The surface covered by this 63-residue minibinder was made mostly of β-strands, with hydrophobic side chains set among serines, threonines and acidic residues. It belonged to an auto-transporter adhesin head GIN domain-containing protein from Polaribacter, possibly represented here by a single domain. No assay was involved: every structure and outcome came from a computational prediction.

Target sequence: MKSLAYFLLIVAFFASITSCQENGIVFPVKQNIEGDFEVVIDGEVFLTNDVSFTVTNQEITITAIKTETNETLILKVDDFSNASFSLEGDENVASYSIEDSASIDIWTTLNATVSRGNIQFSEINFTNNTVSGTFSFIGRNENLGSSKAFSNGSFSNVPRN

Starting binder: MSKKKFSKEEREKRRDYFRKLLKSIGKDFSDEEIDKLLDEVEKRAKDKPYSEQIKTLAELVNQ

Here is the predicted structure of the unmutated complex.
Amino acid sequence: MKSLAYFLLIVAFFASITSCQENGIVFPVKQNIEGDFEVVIDGEVFLTNDVSFTVTNQEITITAIKTETNETLILKVDDFSNASFSLEGDENVASYSIEDSASIDIWTTLNATVSRGNIQFSEINFTNNTVSGTFSFIGRNENLGSSKAFSNGSFSNVPRN
Amino acid sequence: MSKKKFSKEEREKRRDYFRKLLKSIGKDFSDEEIDKLLDEVEKRAKDKPYSEQIKTLAELVNQ
């Protein structure tokens, strides 16, 4: 009875130490989590599982890519101690790009003088190193003189890169 | 194994695209900084899909 309980506790403890010793090298739980990213862009659905986030100095950058069409959507927020971020100025930015052999076209909120949207986190999961939330924005392409509306945006269980 | 490196034309296109992409989120790098990022992306992701190259770029920028 007590010997079995000690054995189980010791095994669990060693398993935890082993995971810590391999921390940052191999963490299968983190690598097995697949994120979802979707938004409606001027009435067309953008949906991909090719999404991850990075963090440095409390700045979170979420990068979602649709490889078959060479589309990239980036959400960047500063000071993630907040849960909601207004997209104006240069600290909290959303950007969408399409590229081909001849050009890259970009719609961004960068340096907007009034809010052009919002990014809101619903969960930052410290156990799985994932983030989830919603967003919407109006991006501008200064070179084309056009705007795009990004509506009903969401990201779920986006893993850290 | 492929020994594919970016051709001169491909490298100049990626340099232009990476600069524009990073600038669109408020990261305005010098020519030298962009070239360093390109060198590392080529080194780590030379035979990988574009999506992996962009993910590599995002990781490098946030180190």

The binder's helix 1 lay along target Ile74, Val93 and the stretch from Ser95 to Thr108, while helix 3 reached target Asp50, Thr54, Thr56 and Ile65. Each variant was compared with its parent, the best design up to that point.

The first variant combined L21Y in helix 1 with K55H in helix 3. Binder Leu21 had rested against target Ile74, and Lys55 had formed a salt bridge with target Asp50. The pair was predicted to be strongly deleterious. Tyr21 still met Ile74, but His55 traded the salt bridge for a hydrogen bond to target Ser52, and binder Tyr17 lost its hydrogen bonds to the target backbone. Either the lost charge or the added bulk could have been responsible.

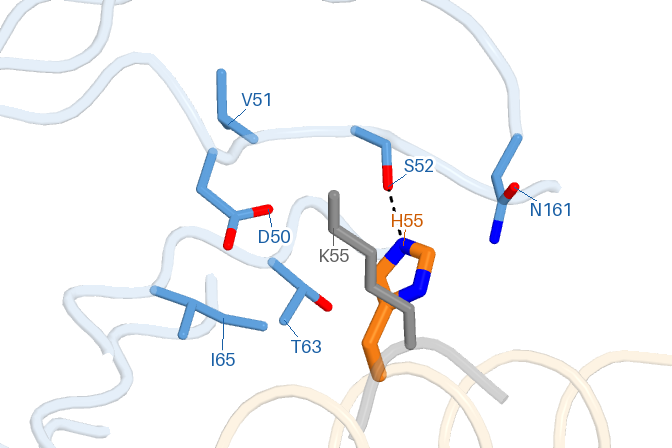
K55H is shown with target Asp50, Ser52, Thr63 and Ile65, with the old side chain gray, the new one orange and target residues blue. In every panel, a dashed line is a polar contact in that particular model; the text counts only contacts that most of the models share.

R14N and K23R both fell in helix 1, where Arg14 had no persistent contact and Lys23 only grazed target Leu110. The predicted effect was neutral. Asn14 likewise found no partner and Arg23 stayed marginal, as might be expected at the edge of an interface.

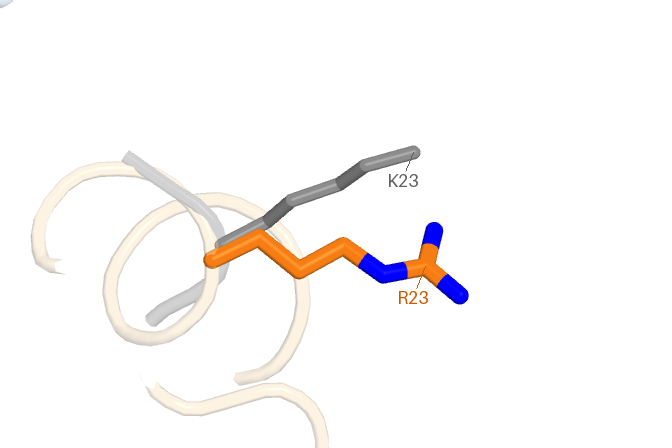
K23R is shown with no target residue near enough to be drawn.

In helix 3, I54F replaced an isoleucine lying against target Ile65, and Q63K changed the terminal glutamine, which brushed target Thr56. This variant was predicted to be highly deleterious. Both new residues kept those contacts, but binder Tyr17 again lost its bonds to the target backbone. An oversized ring at position 54 may have shifted the binder, although Lys63 could not be excluded.

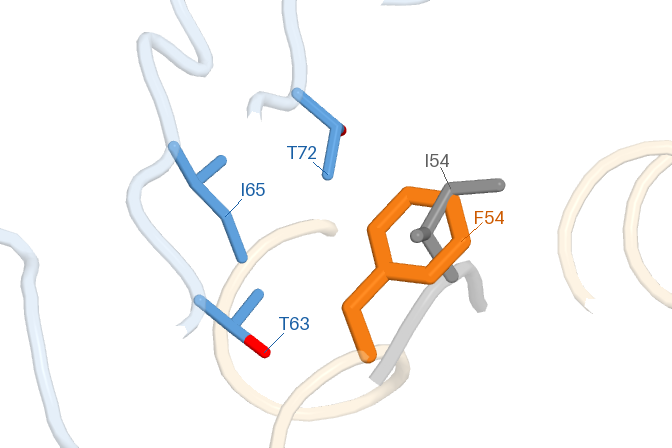
I54F is shown beside target Thr63, Ile65 and Thr72.

K20A and S24V altered neighboring turns of helix 1. Lys20 had leaned on target Ile104, while Ser24 had hydrogen-bonded to target Ser95 and Thr108 and fitted against Ile106. The prediction was strongly deleterious, and the binder could no longer be placed reliably. Valine lacks serine's hydroxyl and alanine lacks lysine's reach, so either loss might have mattered.

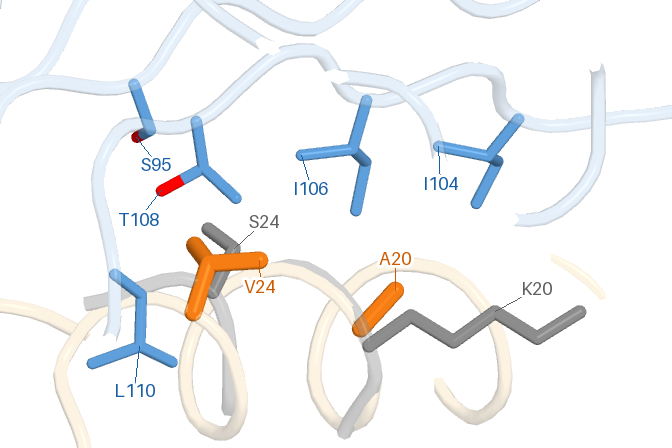
S24V and K20A are shown near target Ser95, Ile104, Ile106 and Thr108.

Next came Y17H and Y50F, in helices 1 and 3. Both tyrosines had touched target Glu99, and Tyr17 had also contacted Ile104 and bonded to the backbone of Asp100 and Ser103. The combination was predicted to be beneficial and became the parent. His17 hydrogen-bonded directly to Glu99 while staying against Ser103 and Ile104, and Phe50 now reached Ile104 as well. A compact hydrogen-bond donor plausibly suited the carboxylate, with a nonpolar ring suiting the isoleucine.

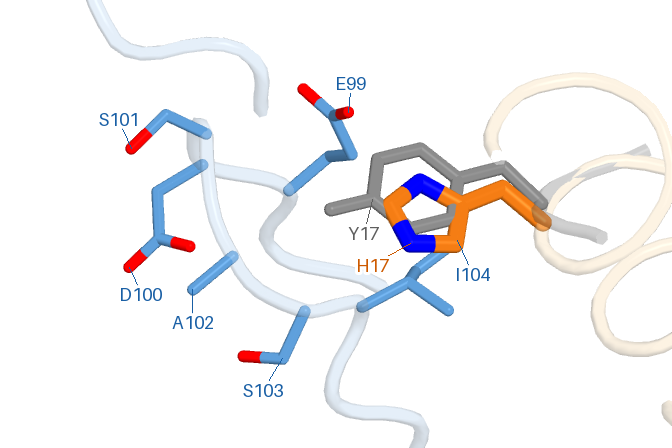
Y17H is shown along the target segment from Glu99 to Ile104.

H17F then replaced the histidine bonded to target Glu99, while K23V replaced the lysine skimming target Leu110. Together they were predicted to be deleterious. Val23 remained peripheral. Phe17 lay against Glu99 and Ile104 but could not form the hydrogen bond, and binder Phe50 lost Ile104, suggesting that a ring alone was insufficient at position 17.

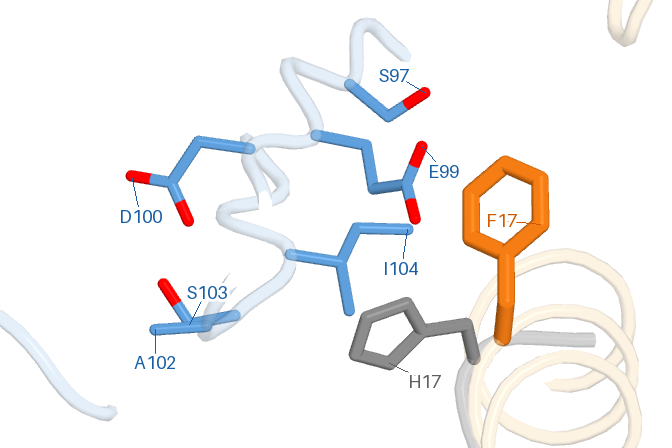
H17F is shown among target Ser97, Glu99, Ser103 and Ile104.

H17Y restored tyrosine in place of that same partner of Glu99, alongside K46A at a loop position with no lasting target contact. This too was predicted to be deleterious. Tyr17 bonded to target Ser97 instead of Glu99, and binder Lys13 lost a salt bridge to Glu99. Since Ala46 also stayed clear of the target, the likelier explanation was that histidine fitted this site better.

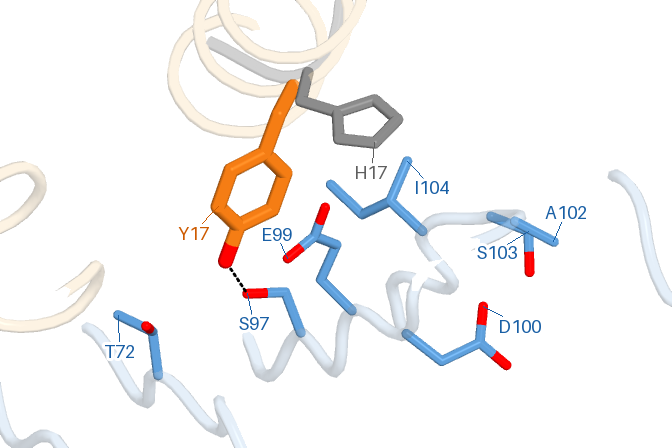
H17Y is shown with target Ser97, Glu99 and Ile104.

F50L and K55L put leucines into helix 3, where Phe50 had contacted target Glu99 and Ile104, and Lys55 had paired with Asp50 and touched Ile65. A large deleterious effect was predicted. Leu50 scarcely reached the target, and Leu55 lay against target Thr63 with no salt bridge. The missing ring and the missing charge were both plausible causes.

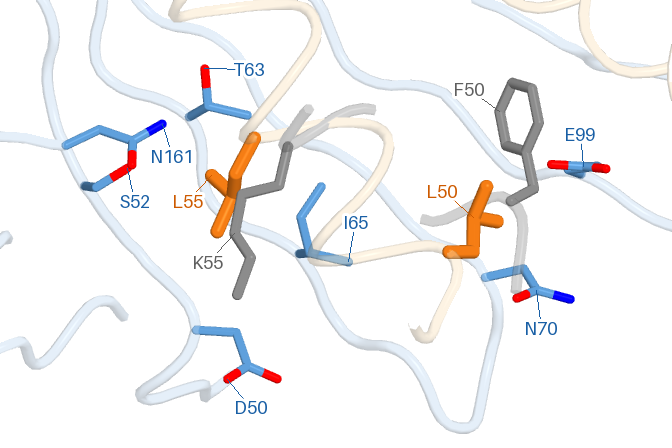
K55L and F50L are shown with target Asp50, Thr63, Ile65, Asn70 and Glu99.

I54V and N62S shortened side chains in the same helix. In this parent, Ile54 only brushed target Thr63 and Thr72, while Asn62 hydrogen-bonded to target Thr54 and, through its backbone, Thr56. The variant was predicted to be beneficial and took over as parent. Val54 settled against Thr72, and Ser62 gave up the bond to Thr54 but kept the one to Thr56. Binder Phe50 and Ser51 gained backbone hydrogen bonds to target Asn70. Smaller residues may have let the helix seat better, though neither mutation was tested alone.

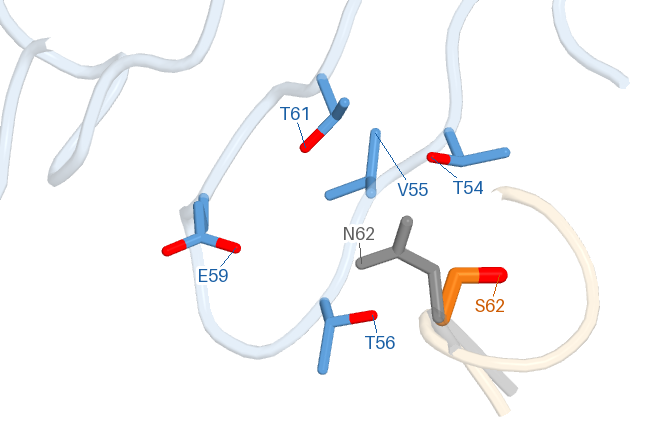
N62S is shown beside target Thr54, Val55 and Thr56.

S51H and K55Y introduced rings into helix 3. Ser51 had sat against target Ile65 and Asn70, and Lys55 still paired with Asp50. The outcome was predicted to be strongly deleterious. His51 lost Asn70 and touched target Thr67, while Tyr55 hydrogen-bonded to Asp50 and the nearby backbone. These new contacts apparently could not make up for the lost salt bridge and Asn70 bonds.

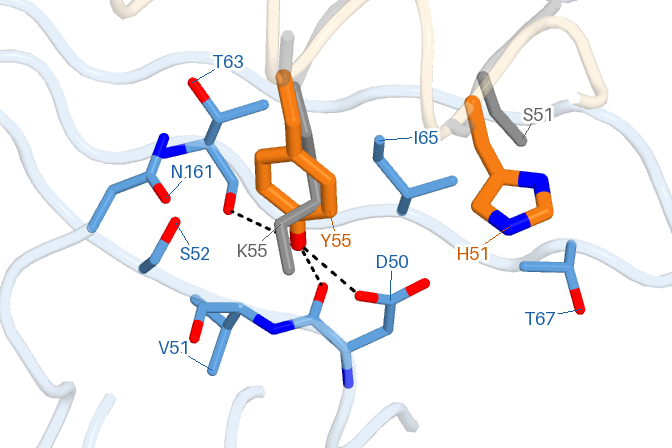
K55Y and S51H are shown with target Asp50, Val51, Ile65 and Thr67.

R14I was paired with F50L. In this parent, Arg14 formed a salt bridge with target Glu99, and Phe50 contacted Glu99, Ile104 and Asn70. The prediction was again markedly deleterious. Ile14 had no stable partner, Leu50 merely grazed Asn70, and binder Val54 lost target Thr72. F50L had now appeared with different partners and a similar result, hinting that leucine could not fill the ring's space.

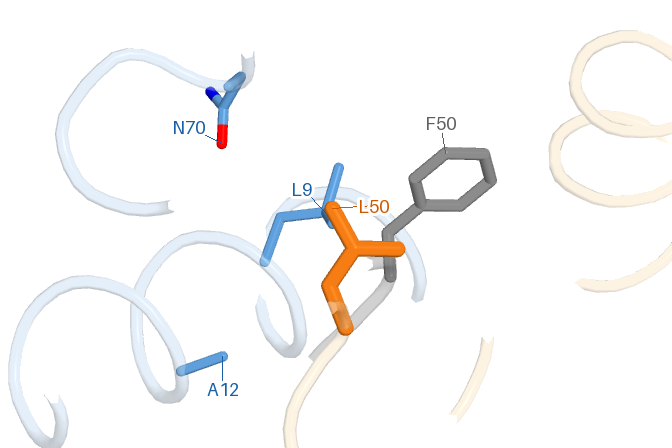
F50L is shown with the old binder overlaid on the new pose, near target Leu9, Ala12 and Asn70.

K20R changed the lysine resting on target Ile104, and L38V changed a helix 2 residue with no steady contact. These were predicted to be neutral, so the parent was kept. Arg20 lay against Ile104 just as lysine had, probably through its similar hydrocarbon stem, and Val38 stayed off the interface.

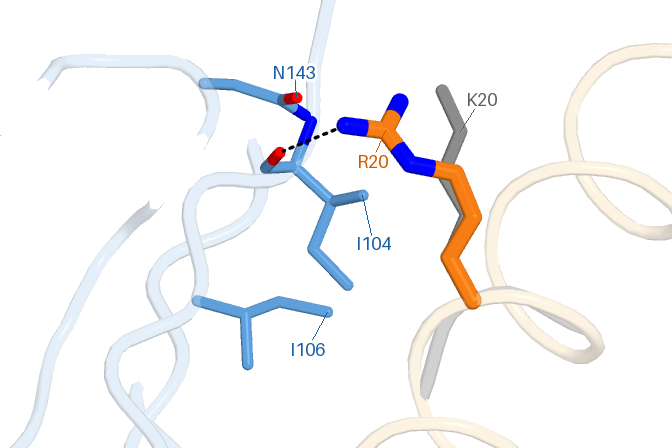
K20R is shown near target Ile104, Ile106 and Asn143.

K13P and R14L replaced helix 1 residues that both formed salt bridges with target Glu99; Lys13 had also bonded to the backbone of Ser101. The variant was predicted to be neutral. Pro13 hardly touched Ser101 and Leu14 made no regular contact, so these salt bridges seemed dispensable, perhaps because water competes well for such pairs.

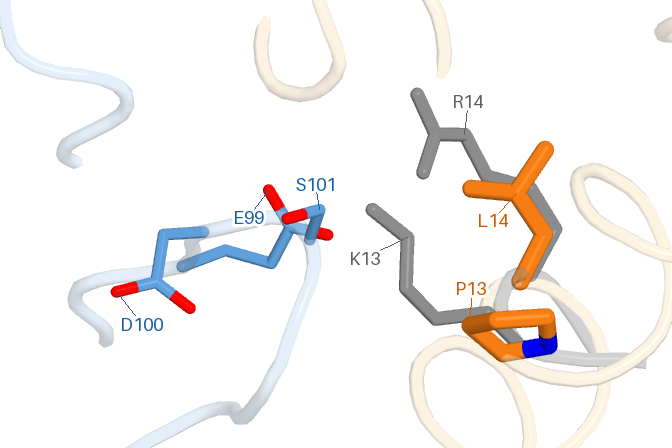
K13P and R14L are shown beside target Glu99, Asp100 and Ser101.

K20I revisited the residue on target Ile104, together with E59R in helix 3, where binder Glu59 had touched target Asn161. Once more the predicted effect was neutral. Ile20 extended its packing to target Ile106, and Arg59 hydrogen-bonded to Asn161. Added contacts thus brought no evident gain, and position 20 seemed not to need a charge.

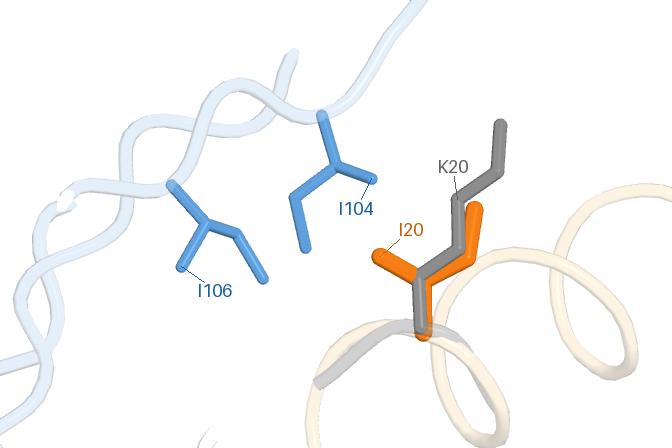
K20I is shown with target Ile104 and Ile106.

K23A and A58P changed residues with only glancing contacts, Lys23 with target Leu110 and Ala58 with target Thr54 and Thr63. They were predicted to be deleterious. Ala23 stayed marginal and Pro58 pressed against Thr54, while binder Pro49 and Val54 lost target Thr67 and Thr72. Proline, lacking a backbone NH, may have distorted helix 3, although losing the charge at position 23 could also have contributed.

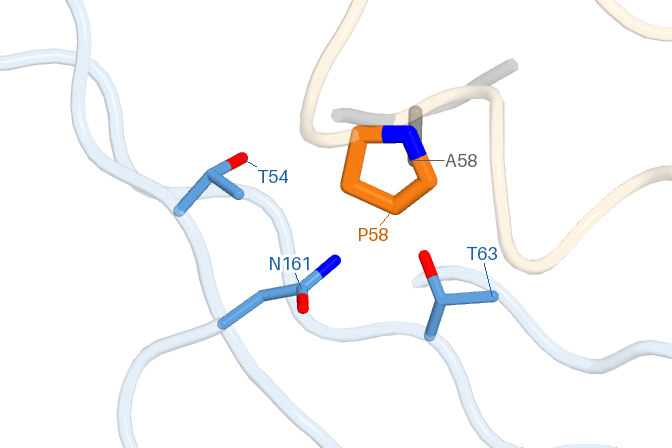
A58P is shown near target Thr54, Thr63 and Asn161.

F50V and S51Y altered the start of helix 3, where both old residues had bonded to target Asn70 through their backbones, Phe50 lying on Glu99 and Ile104 and Ser51 on Ile65. This pairing was predicted to be severely deleterious. Val50 made only fleeting contacts, and Tyr51 touched Ile65 and Thr67 but lost Asn70. The result fitted a preference for a large residue followed by a small one.

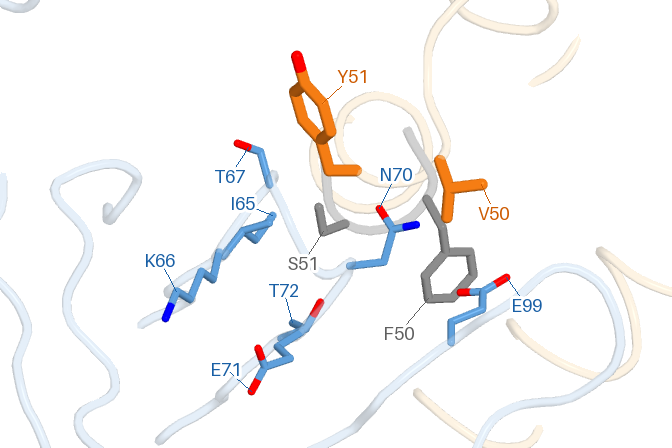
S51Y and F50V are shown with target Ile65, Thr67, Asn70 and Glu99.

R14K and L21H changed the arginine paired with target Glu99 and the leucine against target Ile74. The predicted effect was strongly deleterious. Lys14 held no contact, while His21 left Ile74 to bond with Glu99, and binder His17 lost its packing there. Because R14L had been tolerated, the polar ring at position 21 was the likelier cause.

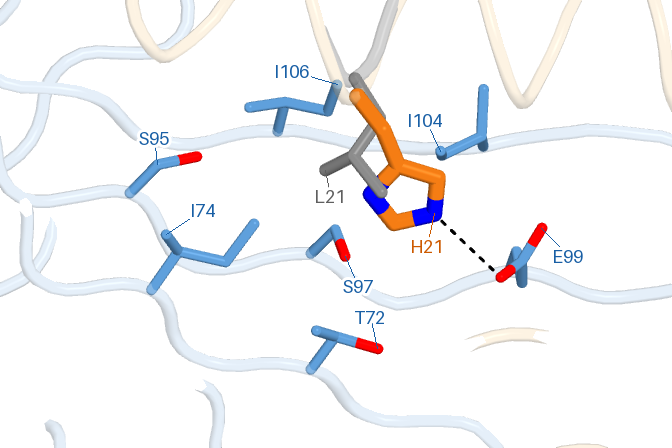
L21H is shown among target Ile74, Glu99, Ile104 and Ile106.

The best design overall carried Y17H, Y50F, I54V and N62S. It was predicted to improve on the starting binder, and its interface was modelled with confidence.

Final binder: MSKKKFSKEEREKRRDHFRKLLKSIGKDFSDEEIDKLLDEVEKRAKDKPFSEQVKTLAELVSQ

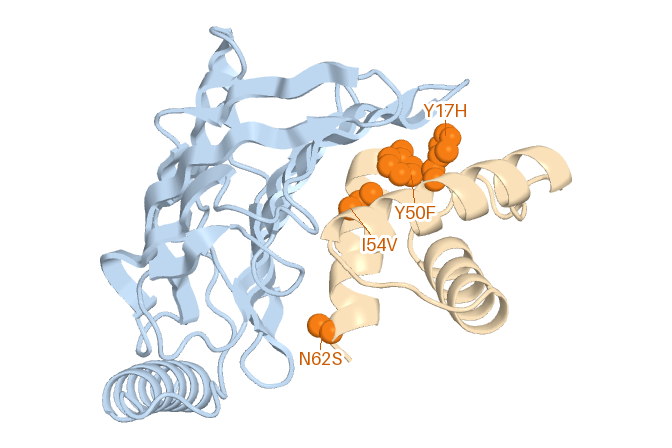
The final complex is shown with the target pale blue, the binder pale orange and the mutated side chains as orange spheres.

Mutations always came in pairs, so the preferences at single positions remained inferences. In helix 1, the predictions favored histidine at 17 to bond with target Glu99, aliphatic Leu21 against Ile74, and small, polar Ser24 beside Ser95 and Thr108. Position 20 accepted lysine, arginine or isoleucine over target Ile104, while 13 and 14 could give up their charges. Binder Ile25, on target Ile74 and Val93, and Lys27, paired with target Glu59, went untested.

In helix 3, the predictions favored phenylalanine at 50 against target Glu99 and Ile104, a small residue at 51 beside Asn70, lysine at 55 opposite Asp50, and the compact combination of Val54 and Ser62. They argued against rings at 21, 51 and 54, shrinking the side chain at 50, removing the charge at 55, and placing proline within this helix.